# Side-chain replacements in a nanobody modelled against RaiA

## The starting design

The target was the ribosome-associated translation inhibitor RaiA from Deltaproteobacteria, possibly a single domain of the protein, and the binder was a nanobody (VHH). All structures and binding effects described here were computed, and none should be taken as an experimental result.

Target sequence: MKLDIVFKEMESTEAIKQHIRERAEKLEPYIAPDEYVRVALEAKFKGQRHQAEIDWNCNLTKKNYHAKAEGHHLYTQIDEIFQKVLKQVHNNHKKTIDARRRSEPLKKIPAA

Starting nanobody sequence: EVQLVESGGGLVQAGGSLRLSCVASGITVSTSFLAWYRQPPGNERDWVATIYRGSTKYADSVKGRFTVSRDNAKNTLYLQMNSLEPEDTATYYCWDLDNNIWGQGTLVTVSS

The two are predicted to dock like this:
Amino acid sequence: MKLDIVFKEMESTEAIKQHIRERAEKLEPYIAPDEYVRVALEAKFKGQRHQAEIDWNCNLTKKNYHAKAEGHHLYTQIDEIFQKVLKQVHNNHKKTIDARRRSEPLKKIPAA
Amino acid sequence: EVQLVESGGGLVQAGGSLRLSCVASGITVSTSFLAWYRQPPGNERDWVATIYRGSTKYADSVKGRFTVSRDNAKNTLYLQMNSLEPEDTATYYCWDLDNNIWGQGTLVTVSS
């Protein structure tokens, strides 16, 4: 997958990026190598609140996976959007895996 | 069914130490994406630490004082808290990302 992290009205740090990368690893089995996952982070009210948003469009199934969270602790909002997207993916994971298996020349079974 | 049960909270004086436990069932701690959160009185839950695969990460406010570990034989996650400060007073939760399961929490009170 290709991960695009956007920072709005806030400073980017390697700590924030790494927090996102670790959670994104859980999505990697469901995302094609050429597909983008976009994570947008925005500071509001002079940094008193934060919004996190994640967006991914699956090309094979035409499903859009989207989640947004807002609150006072950025790392908590990041964890919320990944939990919400993972729930959506797990609800549709069989359909996504089956579509990818039909379109790929070599079958791969994700590790547990 | 997935369950997480925290224990080990209590009253401790500033500078003291506590070890929290999170006993898991329905998941395997060694392969799960697990985190510690804390909720100070009257505030939102705030991320404390993550353990996934061989990696641990900590919030800046607890780095060098808190250590996450696990005992795979007991299927238990630990949080060792040293050099406790009154600001560490909170209900502590363990969290499983994949299933979005929280424990009931264990209260830590740090007196000055």

Residues are numbered sequentially along each chain, not by an antibody convention. The nanobody lay across two helical stretches of the target. On the first, its CDR1 residue Phe33 rested against Glu22, Arg23 and Lys26. From CDR2, Thr50 hydrogen-bonded to Arg23, Tyr52 lay against Lys26, and Arg53 and Lys57 formed salt bridges with Glu25 and Glu22, respectively.

CDR3 reached the second stretch, where Trp95, Leu97 and Asn100 together covered the target's Asp79, Gln83 and Leu86, while Asp98 paired with Lys26 on the first. Framework residues Tyr37 and Glu44 to Trp47 extended the interface to the target's His19, His72, His73, Tyr75, Thr76 and Asp79.

Each design was made from, and compared with, the best one so far, called the template. Replacements always refer to the nanobody.

## The loops around target Glu22, Arg23 and Lys26

The first design carried F33M in CDR1, where phenylalanine had lain against the target's Glu22, Arg23 and Lys26. It ranked far better and became the template. Met33 touched the same residues, and elsewhere the nanobody's Leu97 lost contact with target Gln83, so the contacts alone did not explain the gain. These target side chains have aliphatic stems beneath their charged tips, and a flexible methionine may have fitted among them more easily than a rigid ring.

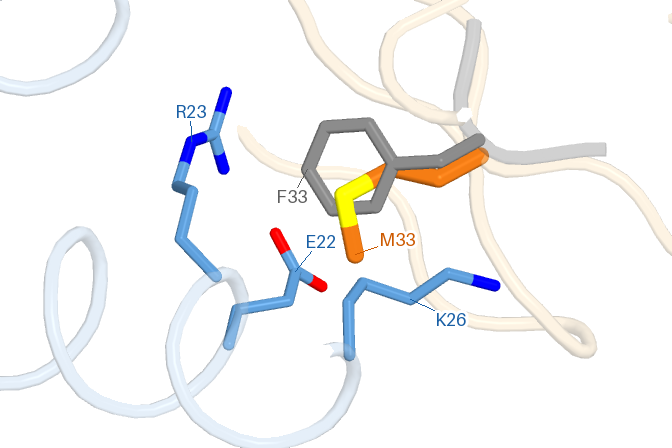
F33M beside target Glu22, Arg23 and Lys26, with the old side chain in gray, the new one in orange and target residues in blue. Here and below, any dashes link polar atoms that lie close in one sampled model; the text goes by what most predictions agree on, which may be fewer bonds.

The next design combined K57E in CDR2 with N100D in CDR3. In the template, Lys57 only grazed the target's Gln18 and Glu22, and Asn100 rested against Gln83. The pair was predicted to be severely damaging, and the complex could not be modelled with confidence. Both replacements added negative charge, and Glu57 may have been repelled by target Glu22, but their separate effects were unknown.

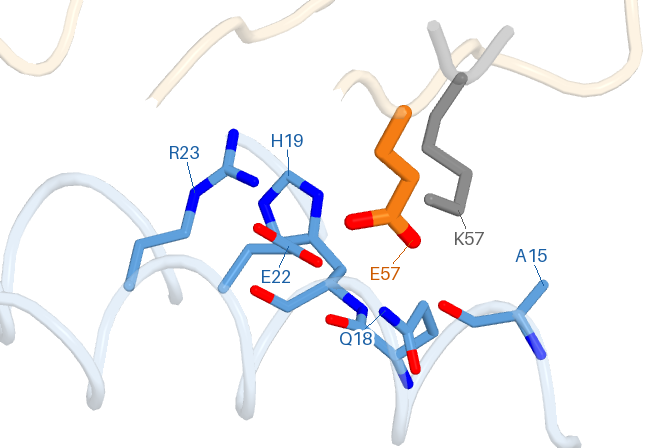
K57E with target Ala15, Gln18, His19, Glu22 and Arg23.

M33W exchanged the methionine lying against target Glu22, Arg23 and Lys26 for the largest aromatic side chain. Predicted affinity decreased sharply, and Met33 was kept. No reliable binding geometry emerged, possibly because the indole was too bulky for the space between CDR1 and the helix.

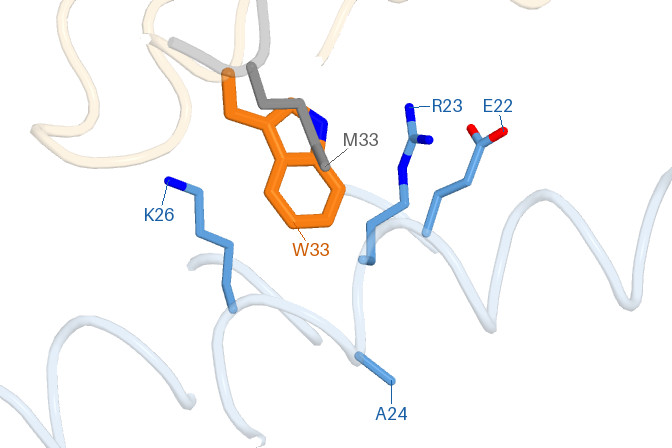
M33W with target Glu22, Arg23, Ala24 and Lys26.

In CDR3, L97I replaced a leucine that touched the target's Lys26 and Leu86, spanning the two helical stretches. This design ranked far lower than the template and had no dependable placement on the target. Isoleucine matches leucine in size and is similarly hydrophobic, so shape was the likely cause: branching next to the backbone could have shortened its reach or strained the loop.

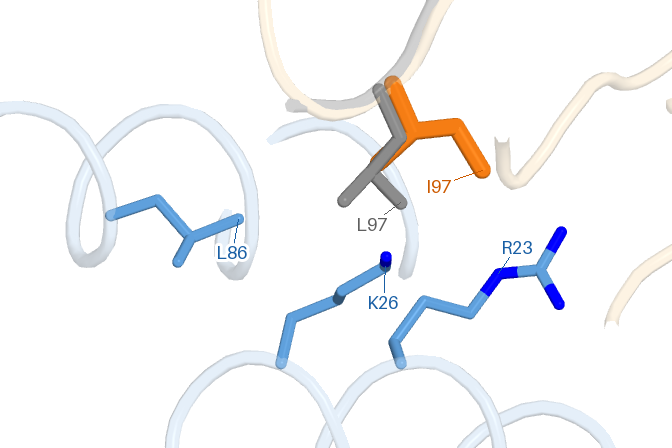
L97I with target Arg23, Lys26 and Leu86.

M33Y put a phenol ring in place of the methionine contacting target Glu22, Arg23 and Lys26. The replacement was computed to be strongly unfavorable, and the position of the nanobody became uncertain. With phenylalanine, tryptophan and tyrosine all ranking well below methionine, the site appeared to prefer a slim, adaptable chain to a ring.

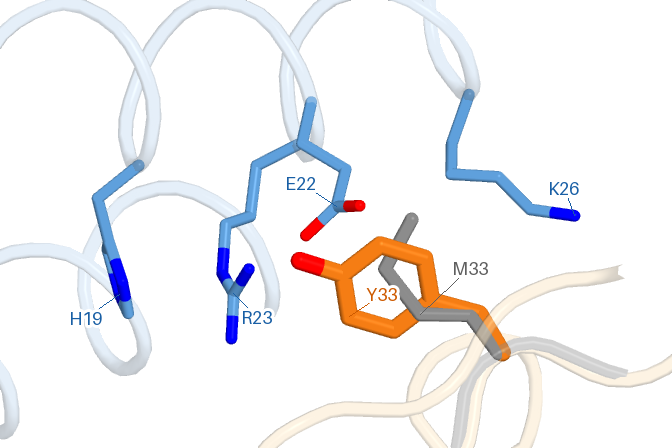
M33Y, laid onto the earlier design's pose, with target His19, Glu22, Arg23 and Lys26.

Y52H altered the CDR2 tyrosine that lay against the target's Glu22 and Lys26 in the template. It ranked far worse, so Tyr52 stayed. The model gave no trustworthy complex to inspect, but the smaller, more polar imidazole may have covered the lysine stem less well.

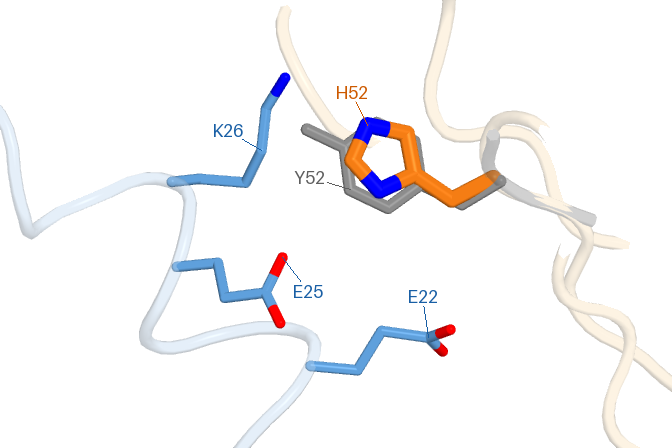
Y52H, laid onto the earlier design's pose, with target Glu22, Glu25 and Lys26.

## CDR3 between the target helices

L97F introduced an aromatic ring where leucine touched target Lys26 and Leu86. Predicted affinity increased, and this design became the template. Phe97 retained those contacts, added Arg23 and Phe82, and formed a backbone hydrogen bond to Gln83. The neighboring nanobody residue Asp98 also settled against Lys26, its salt-bridge partner. The ring probably filled more of the partly hydrophobic space between the helices.

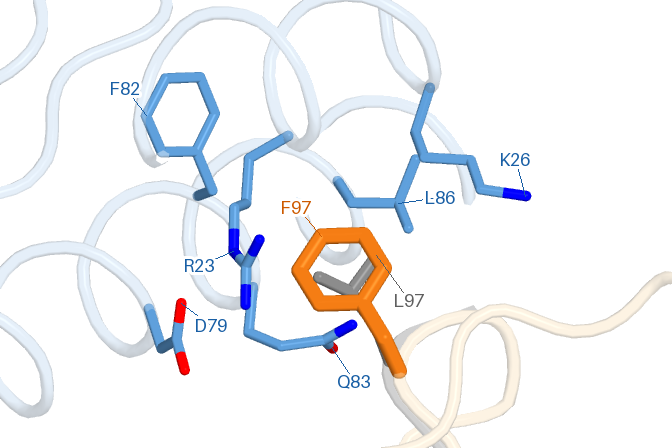
L97F with target Arg23, Lys26, Asp79, Phe82, Gln83 and Leu86.

F97D and D98E were then made together. Phe97 had contacted the target's Arg23, Lys26, Phe82, Gln83 and Leu86, while Asp98 lay against Lys26 and paired with its charge. The design ranked far lower, could not be placed reliably and was set aside. Substituting a short carboxylate for the ring beside Phe82 and Leu86 was a plausible cause, although the longer acid at position 98 may also have contributed.

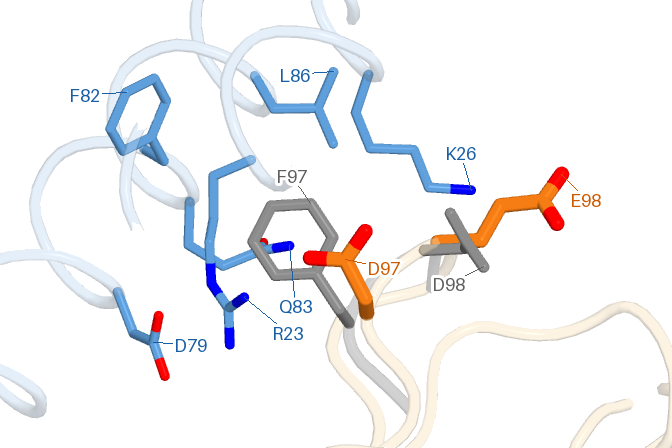
F97D and D98E, laid onto the earlier design's pose, with target Arg23, Lys26, Asp79, Phe82, Gln83 and Leu86.

## CDR2 along target Arg23, Glu25 and Lys26

T50Q lengthened the CDR2 residue that hydrogen-bonded to target Arg23. It was predicted to be highly damaging, and Thr50 was retained. The binding mode was left unresolved. Glutamine can also form hydrogen bonds, but its amide may have overshot a partner that the short threonine met at the proper distance.

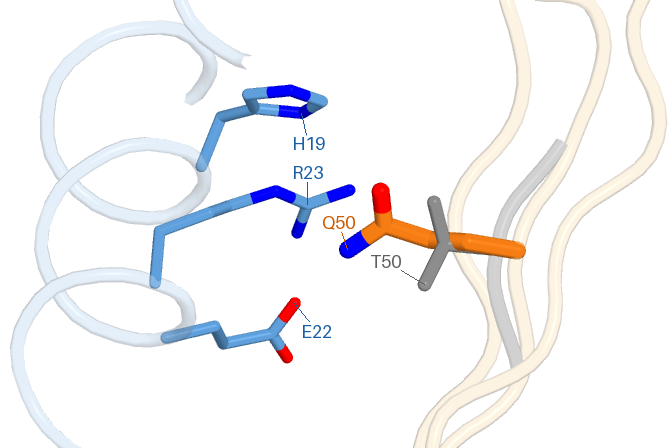
T50Q, laid onto the earlier design's pose, with target His19, Glu22 and Arg23.

R53K kept the positive charge of an arginine whose only contact was a salt bridge with target Glu25. The replacement was computed to be favorable and was carried into the template, joining Met33 and Phe97. Lys53 formed the same salt bridge, and the contacts offered no explanation for the improvement.

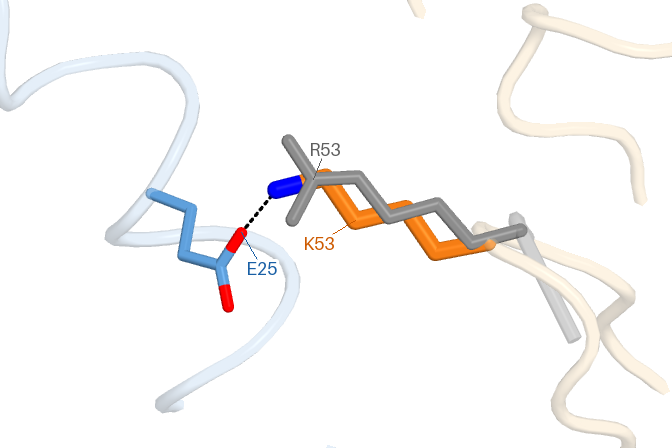
R53K with target Glu25.

Y52I replaced the ring resting against target Lys26 with a branched aliphatic side chain. The design ranked far worse and was not kept. Ile52 made only marginal contact with Lys26, and the adjacent nanobody residue Lys53 lost its salt bridge to Glu25. Taken with the histidine result, this suggested that tyrosine's long, flat side chain both covered the lysine and helped to position CDR2.

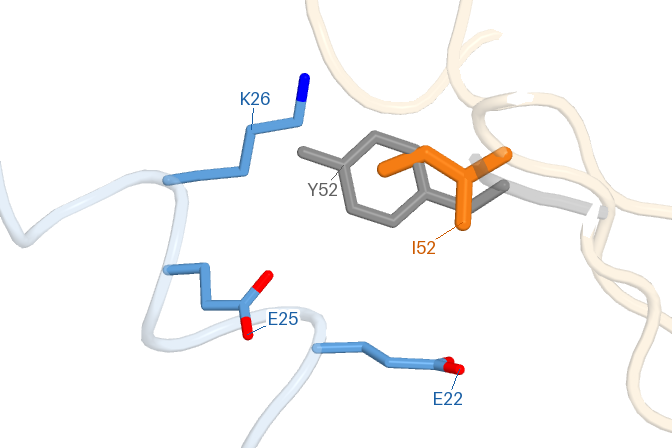
Y52I with target Glu22, Glu25 and Lys26.

Y52W and D98K together changed residues on either side of the interaction with target Lys26: Tyr52 lay against it, and Asp98 formed a salt bridge with it. Predicted affinity decreased greatly, with no well-defined complex, and the template was unchanged. Lys98 would have set like charges together, and tryptophan may have crowded the site, but the loss could not be assigned to either alone.

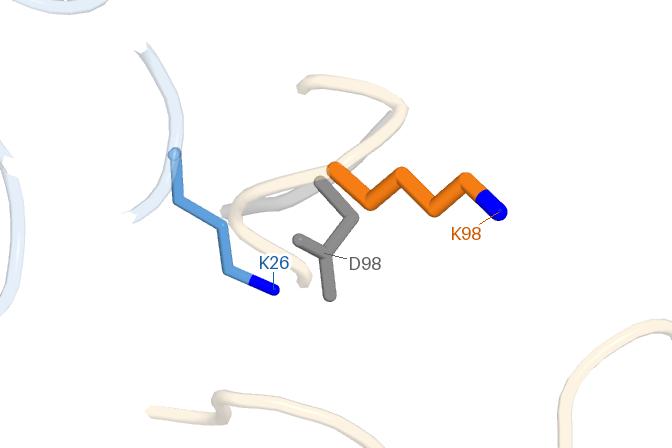
D98K, laid onto the earlier design's pose, with target Lys26.

## The three CDRs across the helical face

F97L restored the original CDR3 leucine in place of the ring contacting target Arg23, Lys26, Phe82, Gln83 and Leu86. This design ranked lower, and Phe97 remained. Leu97 only brushed Arg23, Lys26, Gln83 and Leu86, and both the Phe82 contact and the backbone hydrogen bond were gone. The reversal supported the inference that leucine underfilled this space.

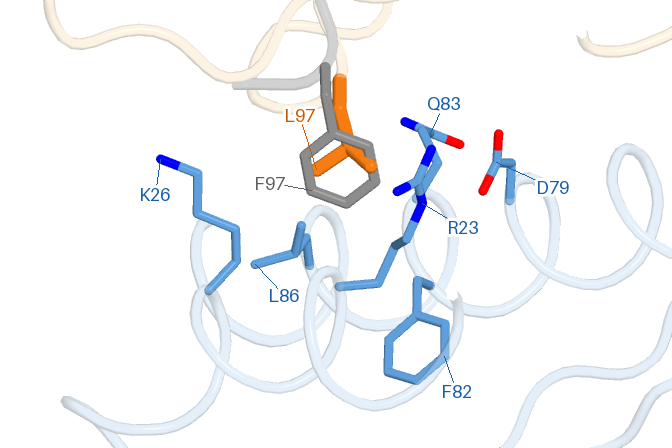
F97L with target Arg23, Lys26, Asp79, Phe82, Gln83 and Leu86.

Another design paired M33N in CDR1 with D98E in CDR3. Met33 had rested against the target's Glu22, Arg23 and Lys26, and Asp98 had paired with Lys26. The combination was computed to be very unfavorable and yielded no credible arrangement of the two proteins. The short, polar asparagine may have sacrificed methionine's nonpolar contact. However, D98E had now appeared in two poorly ranked designs without being tested alone, so it could not be assumed harmless.

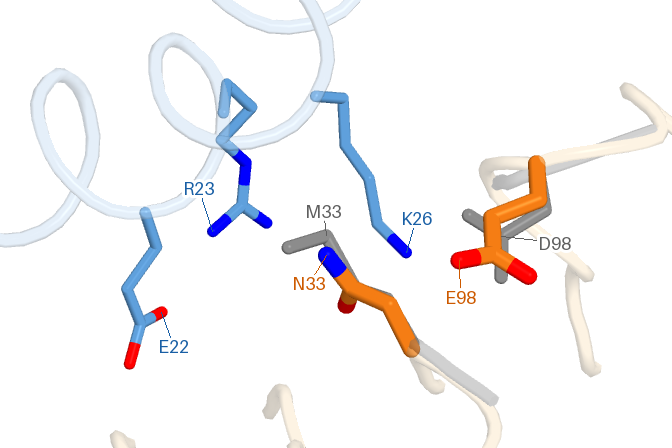
M33N and D98E, laid onto the earlier design's pose, with target Glu22, Arg23 and Lys26.

K57R in CDR2 was combined with F97Y in CDR3. In this template Lys57 formed a salt bridge with target Glu22, while Phe97 contacted Arg23, Lys26, Phe82 and Leu86 and made a backbone hydrogen bond to Gln83. The pair was predicted to be advantageous, and both replacements entered the template.

Arg57 kept the salt bridge, lay against the target's Gln18 and His19 and hydrogen-bonded to His19, although it also approached the like charge of Arg23. Tyr97 preserved the phenylalanine's interactions, rested against Gln83 and gained a hydrogen bond to the Arg23 backbone. Elsewhere, the nanobody's Tyr52 gained contact with Glu25 and hydrogen bonds to Glu25 and Lys26, while its Asp46 lost a hydrogen bond to His73. The added polar interactions probably outweighed the costs, but neither replacement could be credited individually.

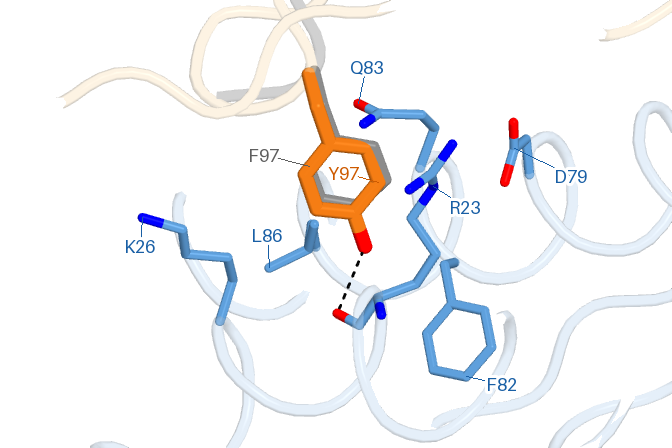
F97Y with target Arg23, Lys26, Asp79, Phe82, Gln83 and Leu86.

K53F placed an uncharged ring at the CDR2 position that formed a salt bridge with target Glu25. The design ranked far below the template, and its docking was uncertain. Arginine and lysine had both paired with this glutamate, whereas phenylalanine could not, which suggested that positive charge mattered here.

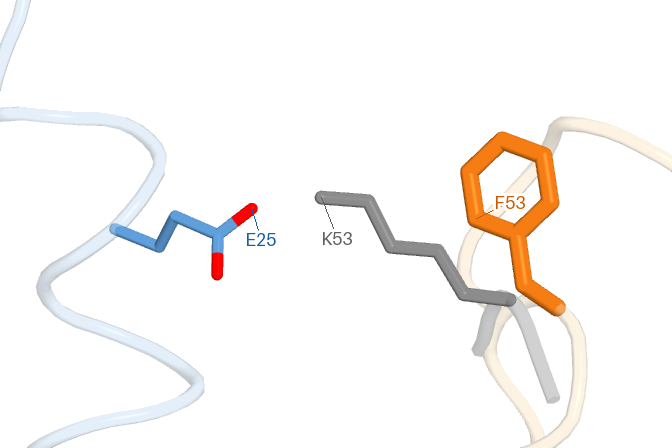
K53F, laid onto the earlier design's pose, with target Glu25.

## The resulting interface

The best design overall was the one produced by K57R and F97Y. It differed from the start by F33M, R53K, K57R and L97Y, ranked far better than the starting design, and had a confidently predicted interface.

Final nanobody sequence: EVQLVESGGGLVQAGGSLRLSCVASGITVSTSMLAWYRQPPGNERDWVATIYKGSTRYADSVKGRFTVSRDNAKNTLYLQMNSLEPEDTATYYCWDYDNNIWGQGTLVTVSS

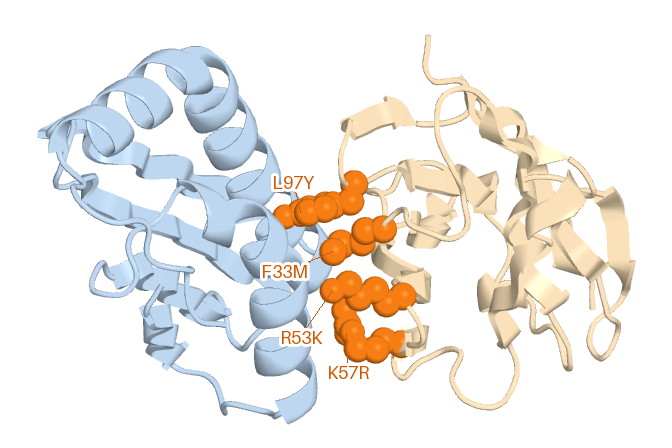
The whole final complex, with the target in pale blue, the nanobody in pale orange and the side chains that differ from the start as orange spheres.

The predictions favored a binder that fitted closely around the target's Glu22, Arg23 and Lys26 while bridging to Phe82 and Leu86. Nanobody position 33 was best served by flexible methionine, and position 97 by an aromatic ring: phenylalanine in isolation, or tyrosine together with Arg57. Short, polar Thr50 suited target Arg23, and Tyr52 suited Lys26.

The preferred charges complemented the helix, with Lys53 opposite target Glu25, Arg57 opposite Glu22 and Asp98 opposite Lys26, although the evidence for positions 57 and 98 came only from paired replacements. The framework contacts and Trp95 persisted but were never varied, so their preferences remained unknown.

The predictions argued against rings at position 33, glutamine at 50, histidine or isoleucine at 52, an uncharged ring at 53 and branched aliphatic side chains at 97. Charge reversals at 57 and 98 were also best avoided, with the caveat that each accompanied another replacement.